The target was the CheB-type methylesterase domain of protein-glutamate methylesterase/protein-glutamine glutaminase 1 from Pseudomonas fluorescens: PLRSGAPRQSLVAIGSSAGGPAALEVLLKGLPKDFAAAIVLVQHVDQVFAAGMAEWLSSASGLEVRLAREGEPPQSGKVLLAGTNHHIRLLKNGTLAYTAEPVNEIYRPSIDVFFESVASFWNGDAVGVLLTGMGRDGAQGLKLMRDQGYLTIAQDQNSSAVYGMPKAAAAIGAASEIRPLDKIAPRLLEIFAK

The starting binder was a nanobody of 113 residues: QVQLQESGGGLVQPGGSLRLSCAASGTISSFLFAGWYRQAPGKERELVASIFGDGSTNYAESVEGRFTISRDNVKNTLYLQMNSLKPEDTAMYYCRDVLYGSWGQGTQVTVSS

Predicted starting complex, target first:
């Protein structure tokens, strides 16, 4: 096994759309305050709702949930929500940025854009999670994460408010695991056990 | 899923008032995150008012002080009180339940002399 002088950071990248806020509440409530991985959420939502949603999720879960700031890295102990109508991307230097490109994406922020950036530039352990939503955004990005060797989880049909995005992910082999919503947080705890 | 139906639109003179309603049916909606949008012909749909689970609200600058969003959780209904209406407020108005991603069919508001 590889021995490194610096600890690797861990990241959970989560995408959601229709039914997503309720699903995120369930998932985040299942995580302890000292959860070992950084979390970044990309929810299809108009930016005017993003700050209130972060506050609501923070209050409901007891975790620190806030909008991602330009130039900040994902950090253990924090849950960062994409906060603008631009795409959020991970950069090669490990920080998050908002970009207008690609301008032709239907969804802003796009889950595929973020997941692709994680697959391309994350230098640690990561898990991709794709939750309830209409359409297929996130499925291809999750596939890219899986192809890089990251564990990927899609929400199952029975627990999805809208079984579109996770269905698309399952159909293209993007998900390593398909789980009911209430089993995703326990699985993340197993993966990132101290 | 959740079906939404807007009502209360119509023709009104400048300076007048209207109250829009959005009734939810099907799966019970909480309107935990909800908003009113409007779309004038040839323009993109824009958010004019939003409401959150804690009761806090947000308004577009163009309607601040004139419009009030509210909800009635017993009747499962979202409201938009529109006062001091201007010709610029002419548009099709839509409600949305952001938690479930649902849209209504729209109700026309026309502000004209």

The site comprised the target's helical residues Pro21, Ala22, Val48, Phe49, Gly52, Met53, Glu55, Trp56 and Ser59, along with Ala18, Gly19, Val45 and Asp46 in loops. The nanobody met this largely nonpolar surface with its three binding loops (CDR1, CDR2 and CDR3) and part of its framework. Numbering runs sequentially along each chain, without an antibody scheme.

Each mutant was built on the running best, initially the starting design. All structures and changes in binding were computed, and none was confirmed by measurement.

The first mutant took on Leu32Met and Ser50Ile, and the predicted result was a large loss of binding. The binder's Leu32, in CDR1, had rested against target Trp56, and its Ser50, in CDR2, against target Phe49. The mutant could not be placed reliably on the target. A branched isoleucine may have crowded Phe49, though either substitution could have been responsible.

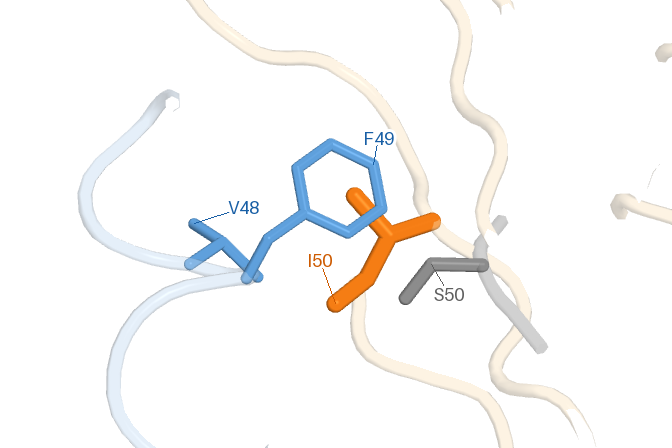
Ser50Ile beside target Val48 and Phe49, with the old side chain in gray, the new one in orange and the target's residues in blue. These views use one predicted model apiece and draw its polar contacts as dashes; the text follows the consensus of the predictions, so the two can differ.

In silico, the affinity of the Phe33Ile and Val98Ile mutant declined steeply relative to the running best. Phe33, in CDR1, had spread across target Phe49, Gly52, Met53 and Trp56, while Val98, in CDR3, touched Phe49. No dependable complex emerged. Both positions stayed hydrophobic, which suggested that shape mattered as well as greasiness.

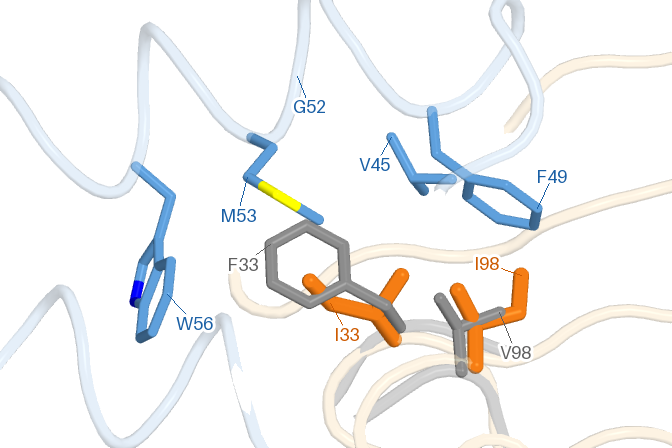
Phe33Ile and Val98Ile, laid onto the earlier design's pose, with target Phe49, Gly52, Met53 and Trp56.

For Leu32Ile with Ser50Leu, predicted binding went sharply down. These binder positions had met target Trp56 and Phe49 respectively, and their new contacts were uncertain. The first substitution only moved a branch point, whereas the second added considerable bulk, making position 50 the likelier suspect.

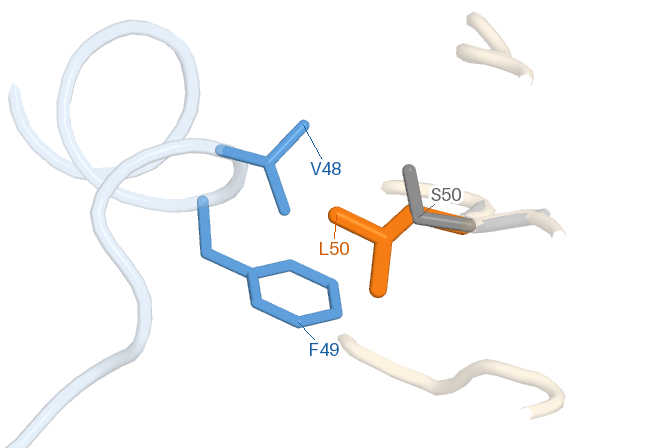
Ser50Leu, superimposed on the earlier design's pose, near target Val48 and Phe49.

Predicted affinity for the Leu32Tyr and Phe52Trp mutant fell a long way. Larger aromatic side chains replaced the leucine on target Trp56 and the CDR2 phenylalanine on target Phe49. Such rings can bury more surface if there is room, and perhaps there was none, but no trustworthy arrangement was found to show it.

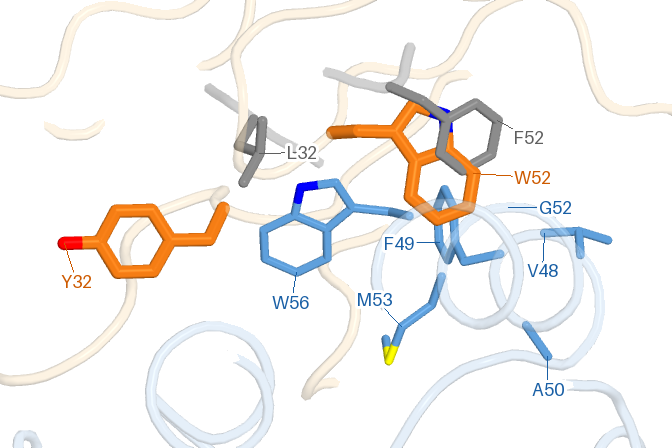
Phe52Trp and Leu32Tyr among target residues including Val48, Phe49 and Trp56.

The short version for Ser50Asn: binding was expected to be much worse. The binder's small serine had sat against target Phe49, and with asparagine the nanobody had no clear placement. As a lone substitution, this tied the loss to position 50, where an amide may have been too large or too polar.

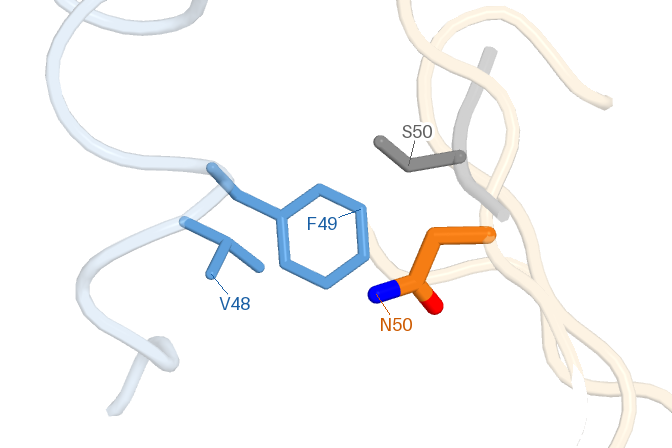
Ser50Asn next to target Val48 and Phe49.

When the binder took on Ser50Thr, the computed result was a heavy loss of binding. Threonine keeps serine's hydroxyl and adds just a methyl group, yet even this left the complex unresolved. The simplest inference was that the space against target Phe49 was very tight.

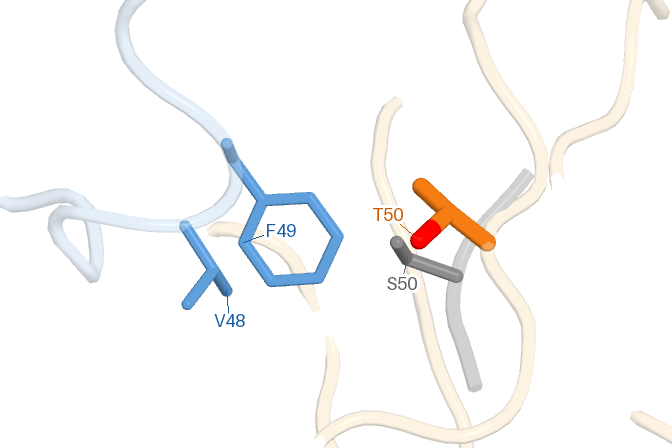
Ser50Thr with target Val48 and Phe49.

Modelled affinity for Phe33Leu with Ala34Ser declined relative to the running best. In CDR1, Phe33 had covered the target patch from Phe49 to Trp56, while Ala34 only grazed Phe49. Losing the ring or adding a hydroxyl near a nonpolar surface could each have hurt, but the mutant's position was too uncertain to say.

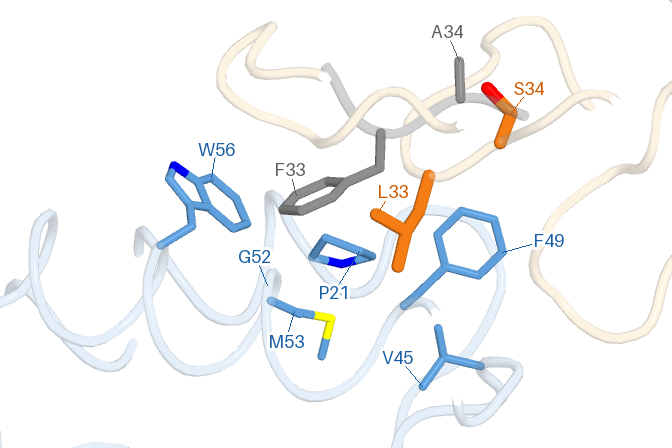
Phe33Leu and Ala34Ser with target residues including Phe49, Met53 and Trp56.

With Ala34Met and Leu99Trp, predicted binding went down. The binder's Ala34 had made glancing contact with target Phe49, and Leu99, in CDR3, had lain on target Pro21 and Ala22. Both replacements were bulkier and may have held the surfaces apart, although no reliable structure was obtained.

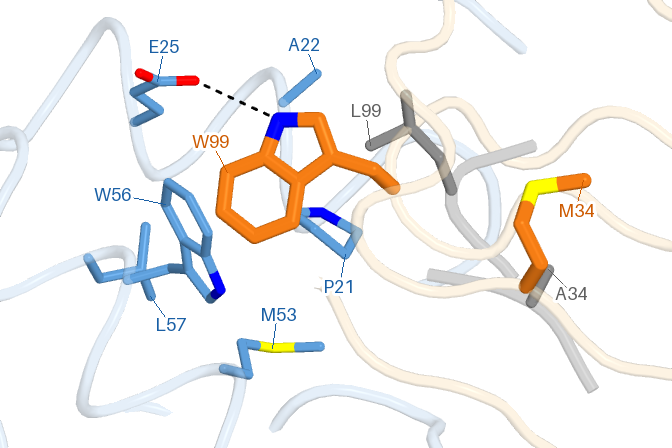
Leu99Trp and Ala34Met with target residues including Pro21, Ala22, Met53 and Trp56.

Predicted affinity for the Ser50Phe mutant dropped sharply. A ring beside target Phe49 might in principle stack on it, but the serine's contact gave way to no convincing fit at all. Polar and nonpolar replacements had now both fared badly on their own, pointing to size as the shared problem.

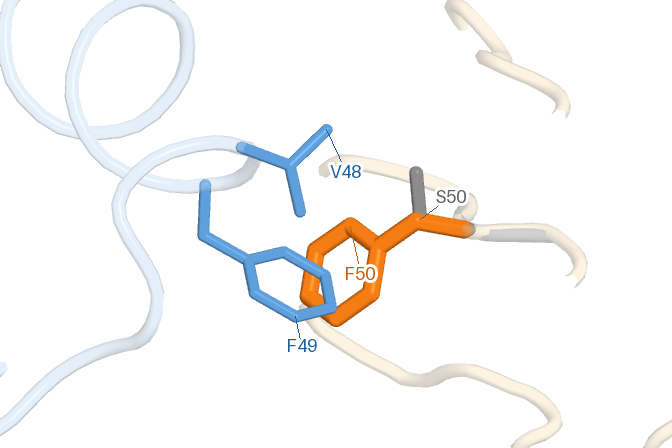
Ser50Phe, overlaid on the earlier design's pose, beside target Val48 and Phe49.

In short, the prediction for Phe52Met with Gly53Arg was better binding. In CDR2, Phe52 had touched target Phe49, and the flexible methionine reached Val48 as well. The binder's Gly53 had lacked a steady partner, whereas arginine lay against target Trp56, a plausible match because its flat, charged end can interact favorably with aromatic rings. Either gain could have driven the improvement, and both substitutions passed into the new running best.

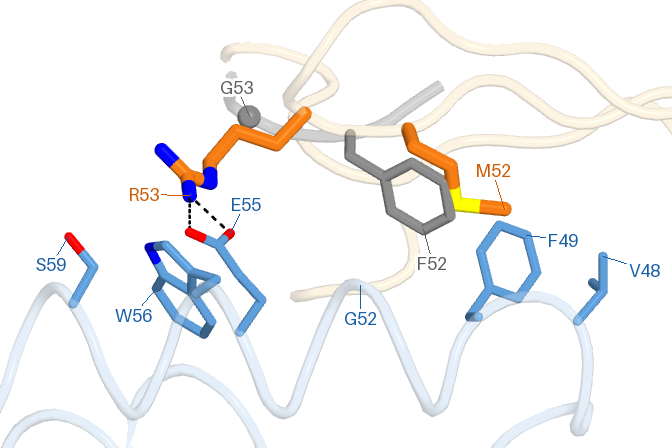
Phe52Met and Gly53Arg with target Val48, Phe49, Glu55 and Trp56.

Giving that binder Ser50Asn and Leu99Gln resulted in a large predicted loss. In the running best, Ser50 still met target Phe49, and Leu99 now touched target Pro21 and Trp56. The mutant had no well-defined bound position. Ser50Asn had already been damaging alone, so the cost of a polar glutamine on this nonpolar patch remained unknown.

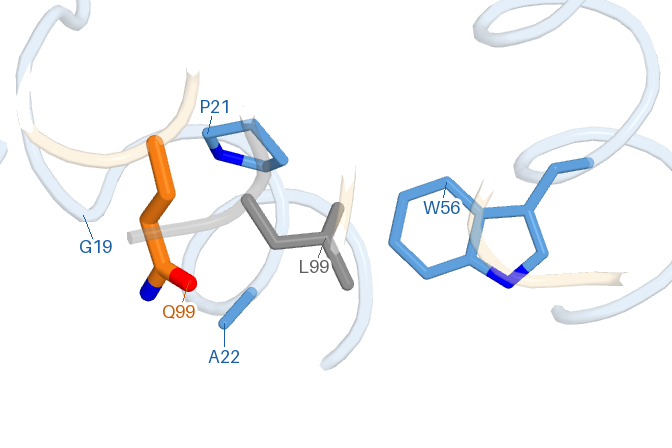
Leu99Gln near target Gly19, Pro21, Ala22 and Trp56.

In silico, affinity with Val98Asn and Leu99Phe fell far below that of the running best. These CDR3 substitutions put an amide where valine had met target Phe49, and a rigid ring where leucine had met target Pro21 and Trp56. New contacts could not be assigned, leaving lost nonpolar packing and crowding as possible causes.

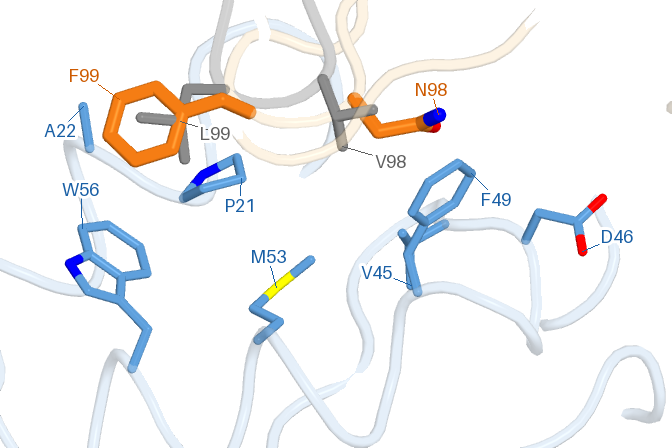
Leu99Phe and Val98Asn with target residues including Pro21, Phe49 and Trp56.

For Leu99Ile, predicted binding went up. Leucine had contacted target Pro21 and Trp56. Isoleucine kept Trp56 and settled against target Ala22, and its backbone formed a hydrogen bond with that alanine's backbone. The two side chains are the same size, but isoleucine branches closer to the main chain, which may have steadied CDR3 in a shape suited to the bond. This mutant became the running best.

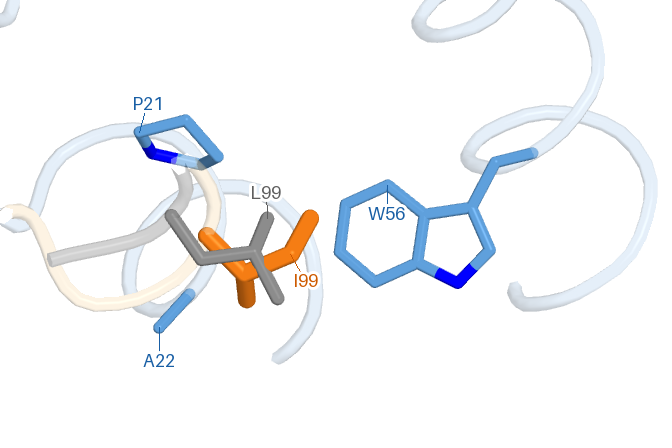
Leu99Ile beside target Pro21, Ala22 and Trp56.

Predicted affinity for the Met52Phe and Asp54Gly mutant went far down. The restored phenylalanine touched target Val48 and Phe49 just as methionine had, and binder position 54 had no lasting target contact before or after. The contacts therefore did not explain the loss. Glycine may have loosened CDR2, but its effect was not isolated.

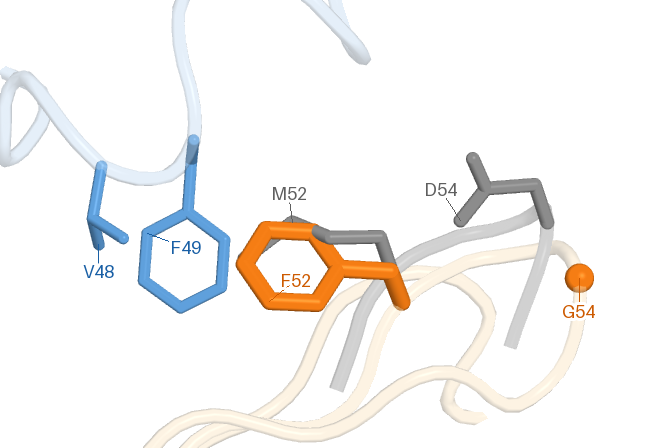
Met52Phe and Asp54Gly with target Val48 and Phe49.

The short version for Phe33Leu with Tyr100Trp: worse predicted binding. The binder's Leu33 kept target Gly52 and Met53 but lost Phe49 and Trp56, the aromatic partners of the original ring. In CDR3, Trp100 rested on target Ala22 as tyrosine had, and framework Leu47 picked up a contact with target Phe49. The reduced reach at position 33 seemed the likelier cause, though the tryptophan could have contributed.

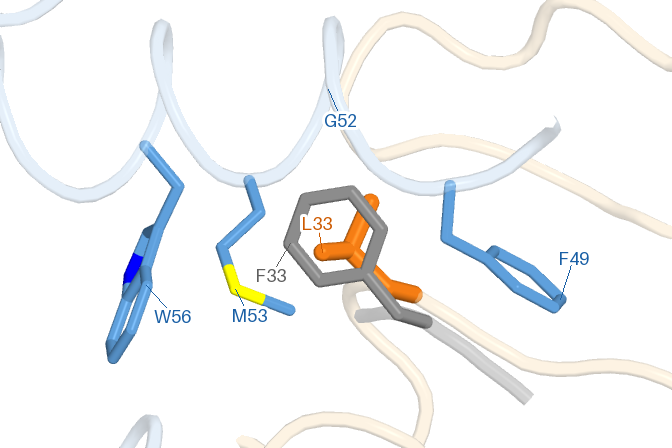
Phe33Leu with target Phe49, Gly52, Met53 and Trp56.

When the binder took on Ile28Thr and Met52Gln, the result was a predicted improvement in binding. Binder position 28 made no consistent target contact with either side chain. Met52 had leaned on target Val48 and Phe49, while glutamine stayed against Phe49 and hydrogen-bonded to the backbone of Val48. Glutamine offers about the reach of methionine with a polar tip, so that bond was a plausible source of the gain, although an indirect effect of Thr28 could not be excluded. Both substitutions were kept.

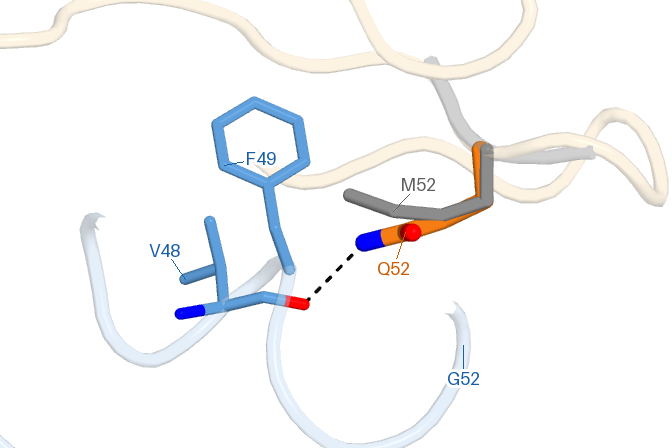
Met52Gln near target Val48, Phe49 and Gly52.

That mutant was the best design overall, carrying Ile28Thr, Phe52Gln, Gly53Arg and Leu99Ile, and it was predicted to bind far better than the start: QVQLQESGGGLVQPGGSLRLSCAASGTTSSFLFAGWYRQAPGKERELVASIQRDGSTNYAESVEGRFTISRDNVKNTLYLQMNSLKPEDTAMYYCRDVIYGSWGQGTQVTVSS

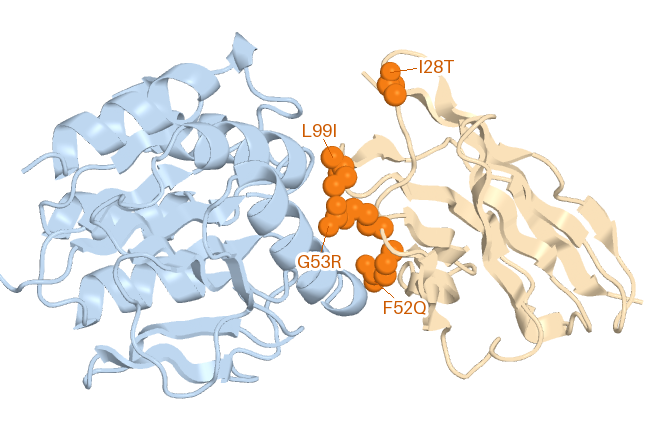
The whole final complex, with the target in pale blue, the binder in pale orange and the side chains that differ from the start as orange spheres.

The predictions favored a binder that fitted closely around target Phe49 and Trp56. The binder's Phe33 spanned both, Ser50 and Val98 flanked Phe49, and Asn58 touched target Val48. In the framework, Tyr37 hydrogen-bonded to target Asp46 and Leu47 lay against it. The preferred designs had a slender side chain at binder position 52, with glutamine able to bond to the target backbone, and arginine at 53 to reach Trp56, though neither was tested alone. At 99 they favored isoleucine, which joined Tyr100 against target Ala22.

The clearest thing to avoid was enlarging the binder's Ser50, even by a methyl group. With less certainty, because those substitutions came in pairs, the predictions also favored keeping the ring at 33, alanine at 34, valine at 98, and Leu32 and Asp54, while avoiding aromatic or polar side chains at 99.